Tuning a minibinder against a Bacillus phage protein

The target is a phage protein from Bacillus, possibly a single domain of it.

Target sequence: MKVEALTITLRIDGKDKKFVTPDFISGKLFRSAAAIAEDFESNDTDRLFTEKQNEFVCNVFGNKFTLDQFEEGIDSRLAGRTIYATANYVLGNITEASALLNPNQNADGEEPGE

Starting binder: SERLSEDELFYLMLRVFRPIRRRIRREVYRLAEELGLSEEEAEEIIQRILARVRRILIHIYPRAVNAQ

Here is the predicted structure of the unmutated complex.
């Protein structure tokens, strides 16, 4: 396993469930990922959180959750970061995608003195 | 002086993208007109530049969150 999997958490039926990206992600998702990253980077609120973007996330995670489950189960404060991170993951920005979802890892990763 | 949440910092990072992206697109299309490049060629150049900007800004984002 040379590529780190991306992990997200959705609240489903009152419980937090974790989902990971599959080993294989179709190359046909690449153009969608690029378009979604650009949508977020333009910061045009009319182009964010579209059904198409939410479906993209479902597709990248192998459709292990439905569109309704994603839309209802994603924490509203994490939705944007999750979609943008998923797009970056497909574009090959693996460490950047992880950093978007886990921004406090660097603070915890600071080494104490000897 | 007020601390920003992780969500607020994420959207602040993206807000930095908007003027940069607008400036890059404007300058590349201006050069494309001068050099006789097609729209397809201009868009390819824009996407290469944006890919590098994306990497830089995403790299900075965790440091900004941790400084909060």
């Amino acid at each position: 396993m040379k590529v780190e999997a991306l992990t997200i958490t959705l609240r489903i039926d009152g419980k937090d469930k974790k989902f990971v990206t599959p080993d294989f992600i179709s190359g046909k998702l690449f153009r969608s990922a690029a378009a979604i990253a650009e949508d977020f980077e333009s910061n045009d609120t009319d182009r964010l959180f579209t059904e198409k973007q939410n479906e993209f996330v479902c597709n990248v995670f192998g459709n292990k959750f439905t569109l309704d489950q994603f839309e209802e189960g994603i924490d509203s404060r994490l939705a944007g970061r999750t979609i943008y991170a998923t797009a970056n993951y497909v574009l090959g920005n693996i460490t950047e995608a992880s950093a978007l979802l886990n921004p406090n890892q660097n603070a915890d990763g600071e080494e104490p003195g000897e | 002086s007020e601390r920003l949440s992780e969500d607020e910092l994420f959207y602040l990072m993206l807000r930095v993208f908007r003027p940069i992206r607008r400036r890059i697109r404007r300058e590349v299309y201006r050069l494309a007109e001068e050099l006789g490049l097609s729209e397809e060629e201009a868009e390819e150049i824009i996407q290469r530049i944006l890919a590098r900007v994306r990497r830089i800004l995403i790299h900075i984002y965790p440091r900004a969150v941790n400084a909060q």

Every structure and binding outcome here is a computed prediction, not a measurement.

Problem: The binder's Met13, in helix 1, only grazes target Tyr84 and Leu100. Does Met13→His make the binder less effective?

Solution: Yes, it is predicted to be less effective, with no reliable bound position. A polar ring may suit this hydrophobic neighborhood poorly. The starting binder remains the template, the best design so far, on which the next variant is built.

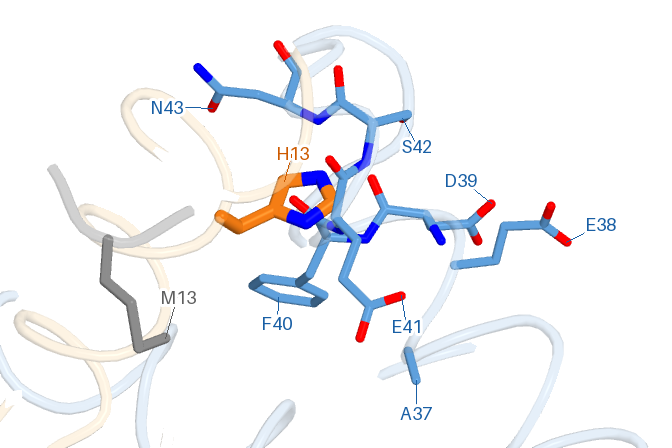
Met13→His overlaid on the template's pose near target Phe40 and Glu41, with the old side chain gray, the new one orange and target residues blue. In every panel, a dashed line is a polar contact in that particular model; a bond that most other predictions lack is treated as absent in the text.

Problem: In binder helix 2, His59 has no steady partner, Tyr61 hydrogen-bonds to target Arg81 and rests on Leu100 and Pro103, and Pro62 skims target Ala99, Pro103 and Asn106. Does His59→Phe + Tyr61→Phe + Pro62→Ala make the association less stable?

Solution: No, the modeled association becomes far more stable, and this becomes the template. Phe61 lies against target Arg81, Leu100 and Pro103 without the hydrogen bond, Ala62 settles onto Pro103, and Phe59 has no lasting contact. Binder Phe10 also reaches target Phe40. Removing a proline may regularize the helix, but no single change can be credited.

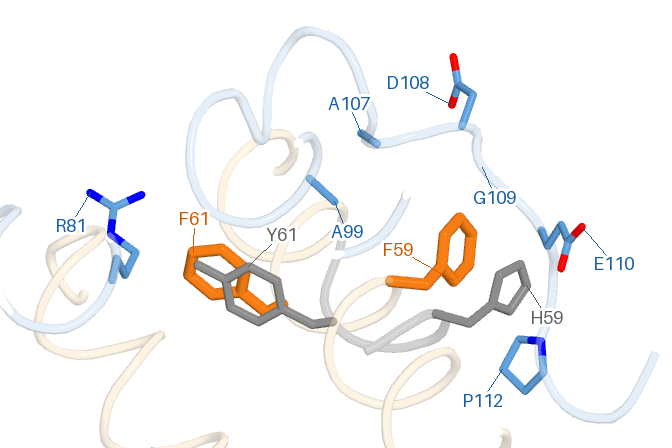
Tyr61→Phe and His59→Phe, with target Arg81, Ala99 and Glu110.

Problem: Binder Ala62 sits against target Pro103. Tighter or looser binding after Ala62→Leu?

Solution: Looser, by prediction. Leucine reaches target Asn106 as well as Pro103, but binder Phe61 loses target Arg81. The extra bulk may nudge the helix out of place.

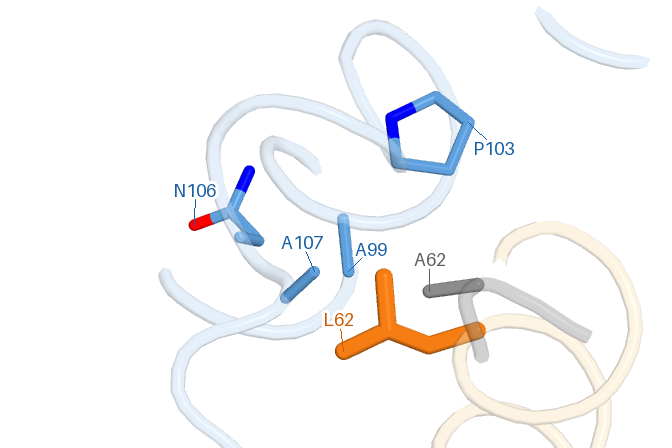
Ala62→Leu beside target Pro103 and Asn106.

Problem: In binder helix 1, Asp7 touches target Arg77, while Phe10 nestles among target Phe40, Gly80, Arg81, Tyr84 and Leu100. Would dropping Asp7→Trp + Phe10→Gln mean missing a better binder?

Solution: No, predicted binding declines sharply, and no convincing complex forms. Polar glutamine in a largely hydrophobic pocket is a plausible cause, though replacing an acid beside target Arg77 could also matter.

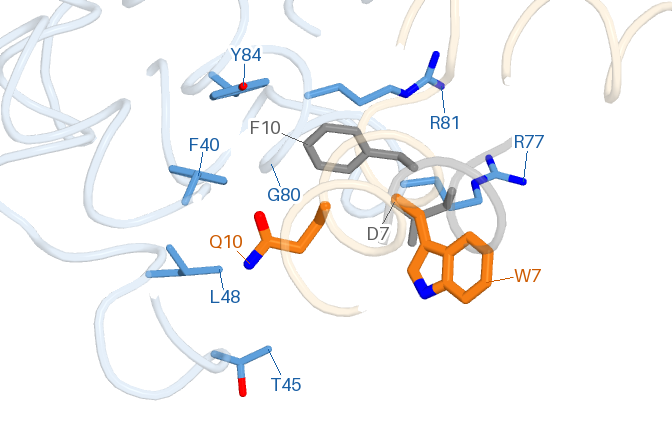
Asp7→Trp + Phe10→Gln overlaid on the template's pose, with target Phe40, Arg77 and Tyr84.

Problem: Binder Arg55, in helix 2, leans on target Glu96. What does Arg55→Phe do to target engagement?

Solution: Probably little: predicted engagement is about the same, and the template stays. Phenylalanine also leans on Glu96, suggesting that this contact does not depend on charge in this template.

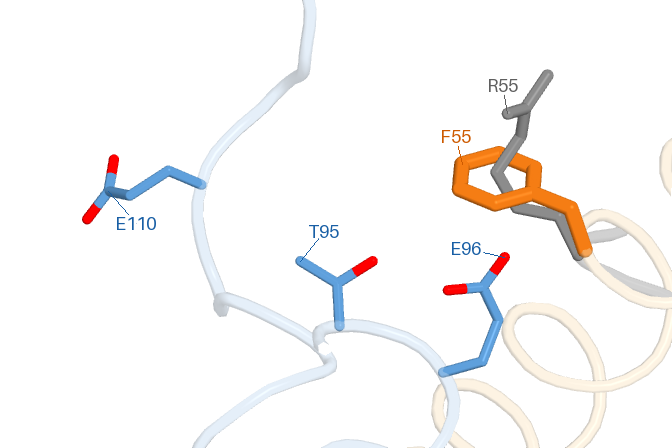
Arg55→Phe near target Thr95, Glu96 and Glu110.

Problem: Neither Ile56 nor Phe59, in binder helix 2, touches the target consistently. Does Ile56→Arg + Phe59→Tyr improve recognition?

Solution: No, computed recognition is essentially unaffected, and the pair is not adopted. Binder Tyr59 and Arg55 both meet target Pro112, but contacts so near the chain's end may be worth little.

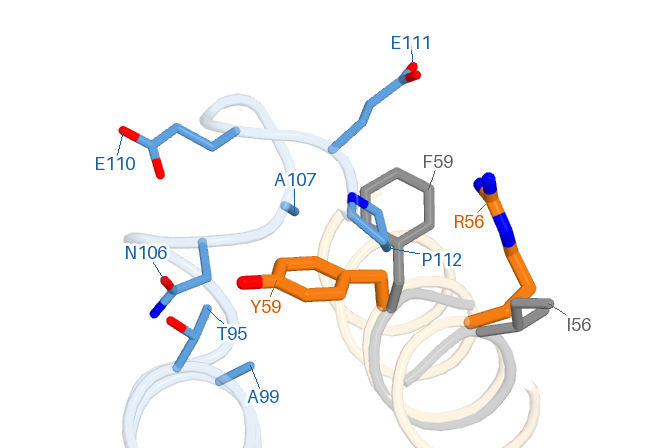
Ile56→Arg + Phe59→Tyr, with target Thr95, Glu110 and Pro112.

Problem: Binder Pro19, in helix 1, has no stable target contact, and Asn66, late in helix 2, brushes target Asn104. Does Pro19→Ala + Asn66→Arg make the binder less effective?

Solution: No, it is predicted to be more effective, and both changes join the template. Arg66 hydrogen-bonds to the backbone of target Pro103 and rests on Asn104. Ala19 stays off the target, but neighboring Arg18 gains a hydrogen bond to the target's Phe40 backbone, and binder Glu6 gains one to target Asn104. A more regular helix, arginine's longer reach or both could be responsible.

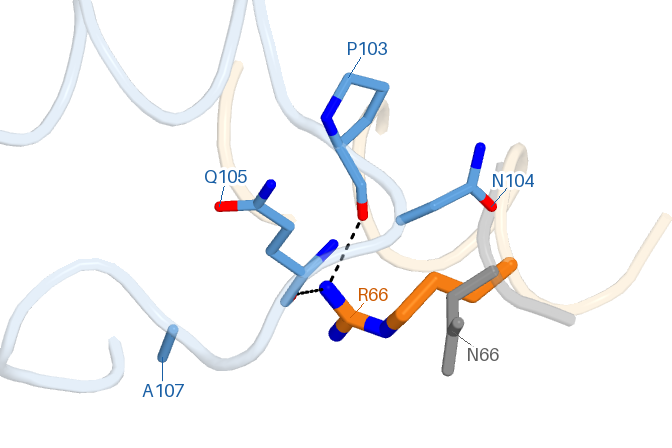
Asn66→Arg beside target Pro103 and Asn104.

Problem: In binder helix 1, Phe17 touches target Glu41, and Arg21 forms a salt bridge with target Glu38 while contacting Glu41 and Ser42. Binder Phe59 now meets target Pro112. Does Phe17→Gln + Arg21→Thr + Phe59→Trp destabilize the association?

Solution: Yes, the modeled association is less stable. Gln17 keeps target Glu41 and hydrogen-bonds to Tyr84, while Trp59 spans target Glu110 to Pro112 and bonds to the Glu110 backbone. Thr21, however, hardly reaches the target, and the lost salt bridge may outweigh those gains.

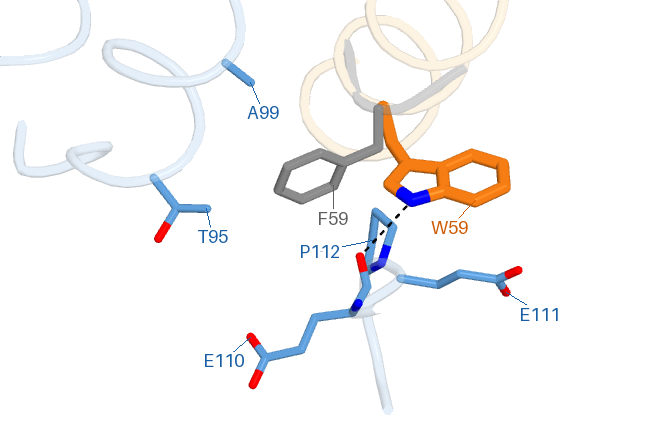
Phe59→Trp with target Glu110, Glu111 and Pro112.

Problem: Binder Arg52, in helix 2, has no regular partner on the target. Tighter or looser after Arg52→Ile?

Solution: Neither, really, in the prediction. Isoleucine finds no partner either, which probably explains it, and Arg52 stays.

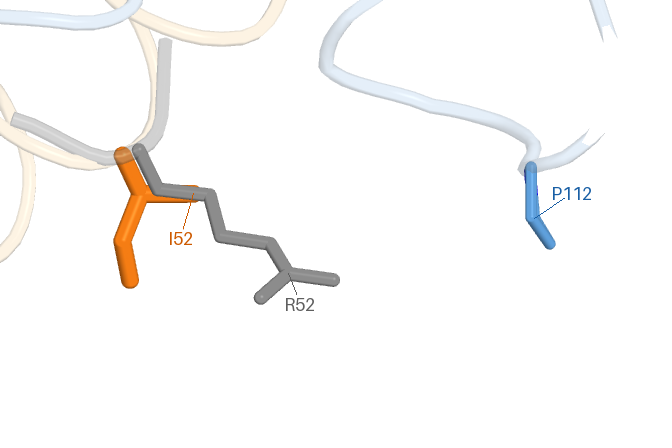
Arg52→Ile with target Pro112.

Problem: Binder Val65, in helix 2, rests on target Pro103. Would skipping Val65→Leu mean missing a better binder?

Solution: No, predicted binding declines. Leucine keeps the contact, but binder Phe61 loses target Pro103, and binder Glu6 loses its bond to target Asn104. As at position 62, a larger side chain seems to crowd this patch.

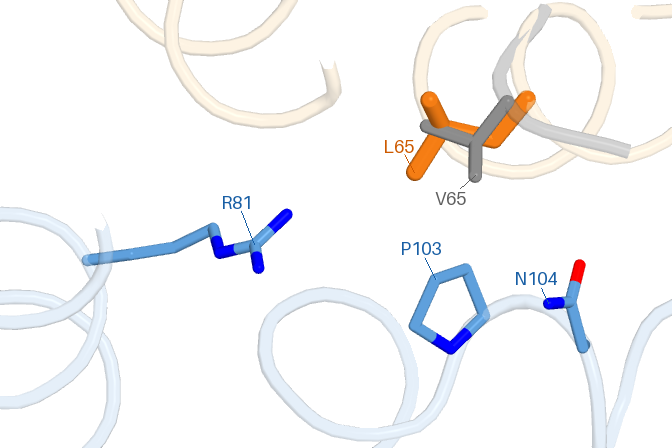
Val65→Leu near target Arg81, Pro103 and Asn104.

Problem: Binder Phe10 occupies the pocket of target Phe40, Gly80, Arg81, Tyr84 and Leu100. What does Phe10→Met mean for engagement?

Solution: Much weaker engagement is expected. Methionine keeps only target Gly80 and Arg81, losing the pocket's aromatic residues and leucine. Hydrophobicity alone appears insufficient, and the broad, flat ring is probably what spans the site.

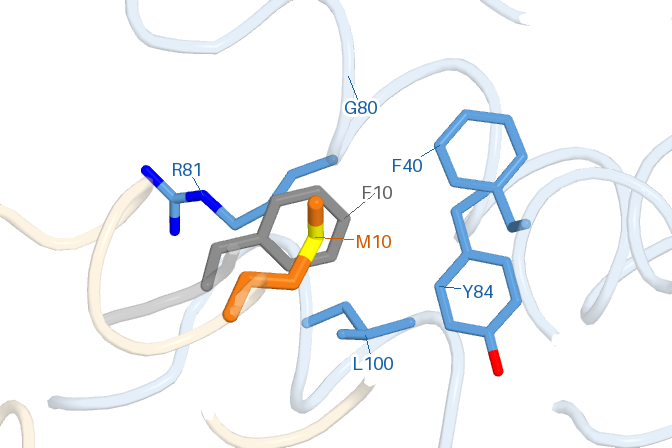
Phe10→Met among target Phe40, Gly80, Arg81, Tyr84 and Leu100.

Problem: Binder Arg22, in helix 1, makes no lasting target contact. Does Arg22→Tyr improve recognition?

Solution: No, predicted recognition is about the same, presumably because tyrosine also stays unengaged. The template keeps Arg22.

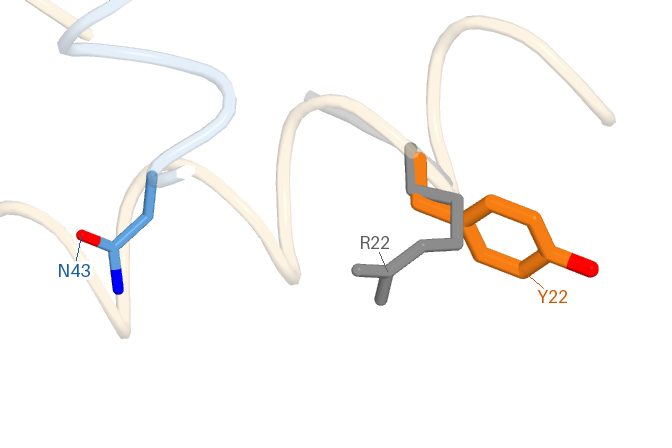
Arg22→Tyr with target Asn43.

Problem: Binder Ile56 has no steady hold on the target. Does Ile56→Tyr make the binder less effective?

Solution: No, it is computed to be about equally effective, and is not adopted. Tyrosine reaches target Pro112, another sign that this contact offers little.

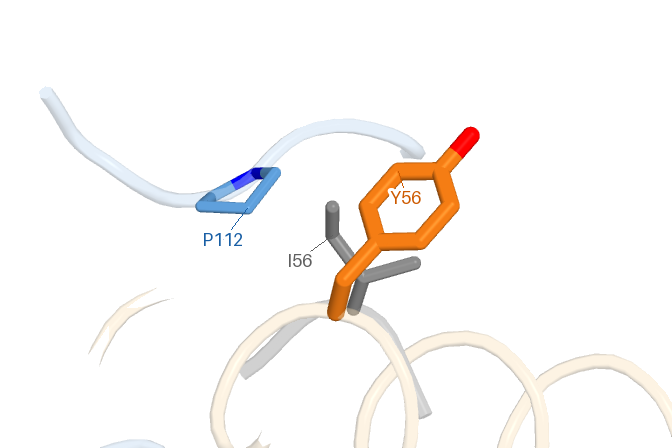
Ile56→Tyr with target Pro112.

Problem: Binder Phe10 fills the pocket around target Tyr84, Phe17 touches target Glu41, and Phe59 touches target Pro112. Does Phe10→Leu + Phe17→Tyr + Phe59→Tyr make the association less stable?

Solution: Yes, far less stable by prediction, with no dependable bound arrangement. Given the methionine result, losing the ring at position 10 is the leading suspect, although this variant does not isolate it.

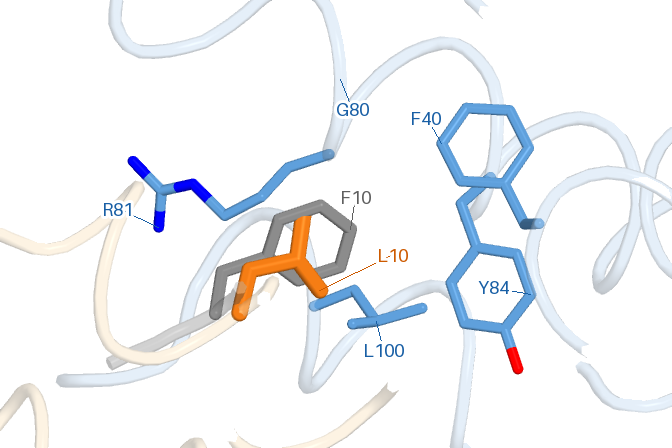
Phe10→Leu among target Phe40, Tyr84 and Leu100.

Problem: Binder Ile24, in helix 1, lies away from the target. Tighter or looser after Ile24→Val?

Solution: Neither, as modeled, so Ile24 stays. Valine is also out of reach, and the binder apparently tolerates the small trim.

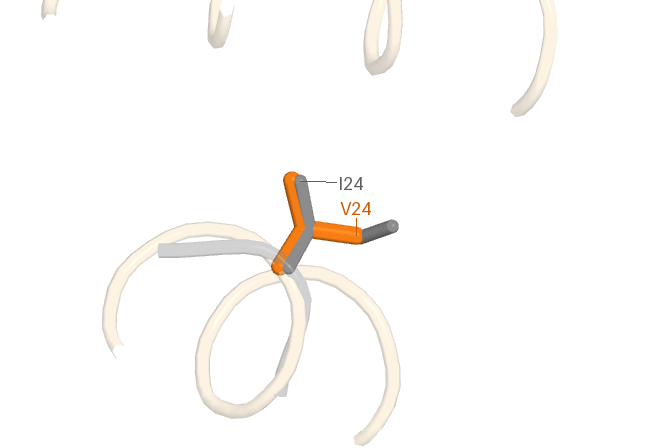
Ile24→Val, with no target residue near enough to draw.

Problem: Binder Arg18 hydrogen-bonds to the backbone of target Phe40 and Ser42, while binder Arg21 and Arg54 form salt bridges with target Glu38 and Glu41, respectively. Would leaving out Arg18→Tyr + Arg21→Gln + Arg54→Ala mean missing a better binder?

Solution: No, predicted binding falls steeply, and the binder cannot be placed with confidence. Stripping positive charge from opposite an acidic patch is the likely cause, though each arginine's share is unknown.

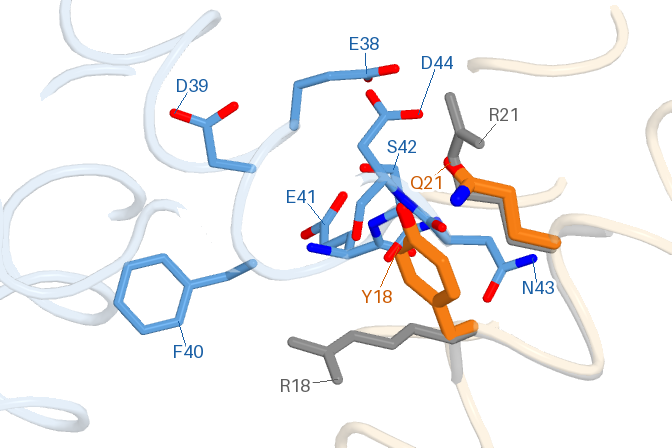
Arg18→Tyr and Arg21→Gln overlaid on the template's pose, with target Glu38 through Asp44.

Problem: Binder Ile56 still lacks a consistent target contact. What does Ile56→Arg alone do to engagement?

Solution: Stronger engagement is predicted, and this becomes the template. Arg56 only grazes target Glu110, but binder Arg55 gains hydrogen bonds to target Thr95 and the Gly109 backbone, and binder Phe59 meets Thr95. The bonds from binder Glu6 and Arg66 to target Asn104 and Pro103 disappear. Extra positive charge may attract the target's acidic tail. If so, context matters, since the same change brought no gain alongside Phe59→Tyr on an earlier template.

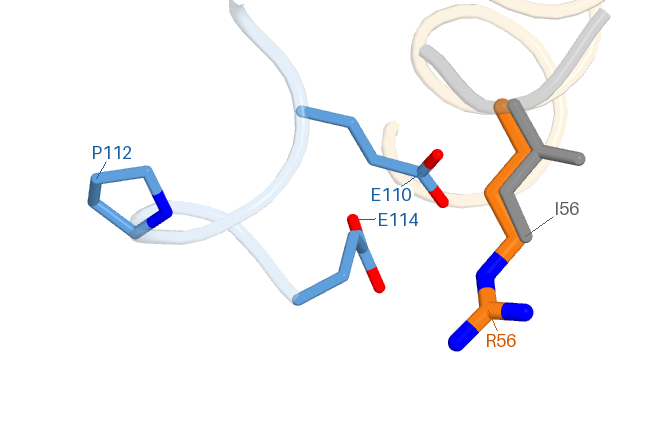
Ile56→Arg near target Glu110, Pro112 and Glu114.

Problem: Binder Tyr11, in helix 1, lightly touches target Phe49 and Gly80. Does Tyr11→Trp improve recognition?

Solution: Yes, predicted recognition improves, and the change is kept. Tryptophan fits against target Phe40, Leu48, Phe49 and Gly80, its larger ring probably covering hydrophobic surface that tyrosine leaves open. Elsewhere, binder Arg22 hydrogen-bonds to target Asn43, and binder Arg55 gains a salt bridge with target Glu110 as binder Arg63 loses one.

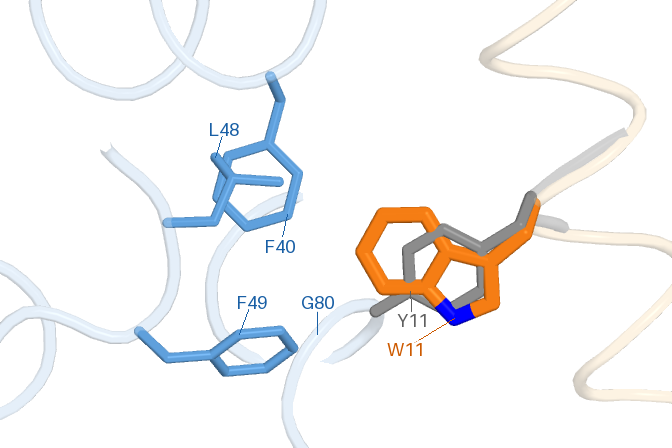
Tyr11→Trp among target Phe40, Leu48, Phe49 and Gly80.

The best design carries Tyr11→Trp + Pro19→Ala + Ile56→Arg + His59→Phe + Tyr61→Phe + Pro62→Ala + Asn66→Arg, and is predicted to bind far better than the starting binder.

Final sequence: SERLSEDELFWLMLRVFRAIRRRIRREVYRLAEELGLSEEEAEEIIQRILARVRRRLIFIFARAVRAQ

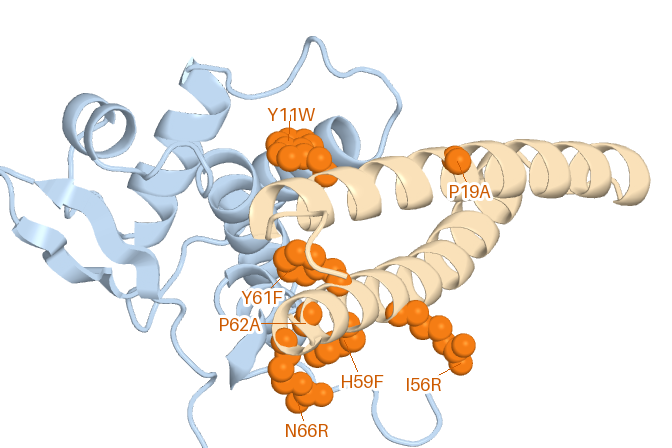
The final complex, with the target pale blue, the binder pale orange and side chains that differ from the start as orange spheres.

The predictions favor an aromatic anchor on binder helix 1: Phe10 against target Gly80, Arg81, Tyr84 and Leu100, and Trp11 against target Phe40, Leu48 and Phe49. They also favor positive charge facing the acidic regions, with binder Arg18, Arg21 and Arg54 opposite target Glu38 to Ser42, and Arg56 near the tail, where binder Arg55 and Arg66 end up in salt bridges. Around target Pro103, the preferred combination is binder Phe61 with compact Ala62 and Val65.

Both helical prolines disappear in improved variants, though never as the only change. The predictions argue against losing the ring at binder position 10, histidine at 13, leucine at 62 or 65, and removing the arginine cluster. Simply adding a contact with target Pro112 brings no predicted gain.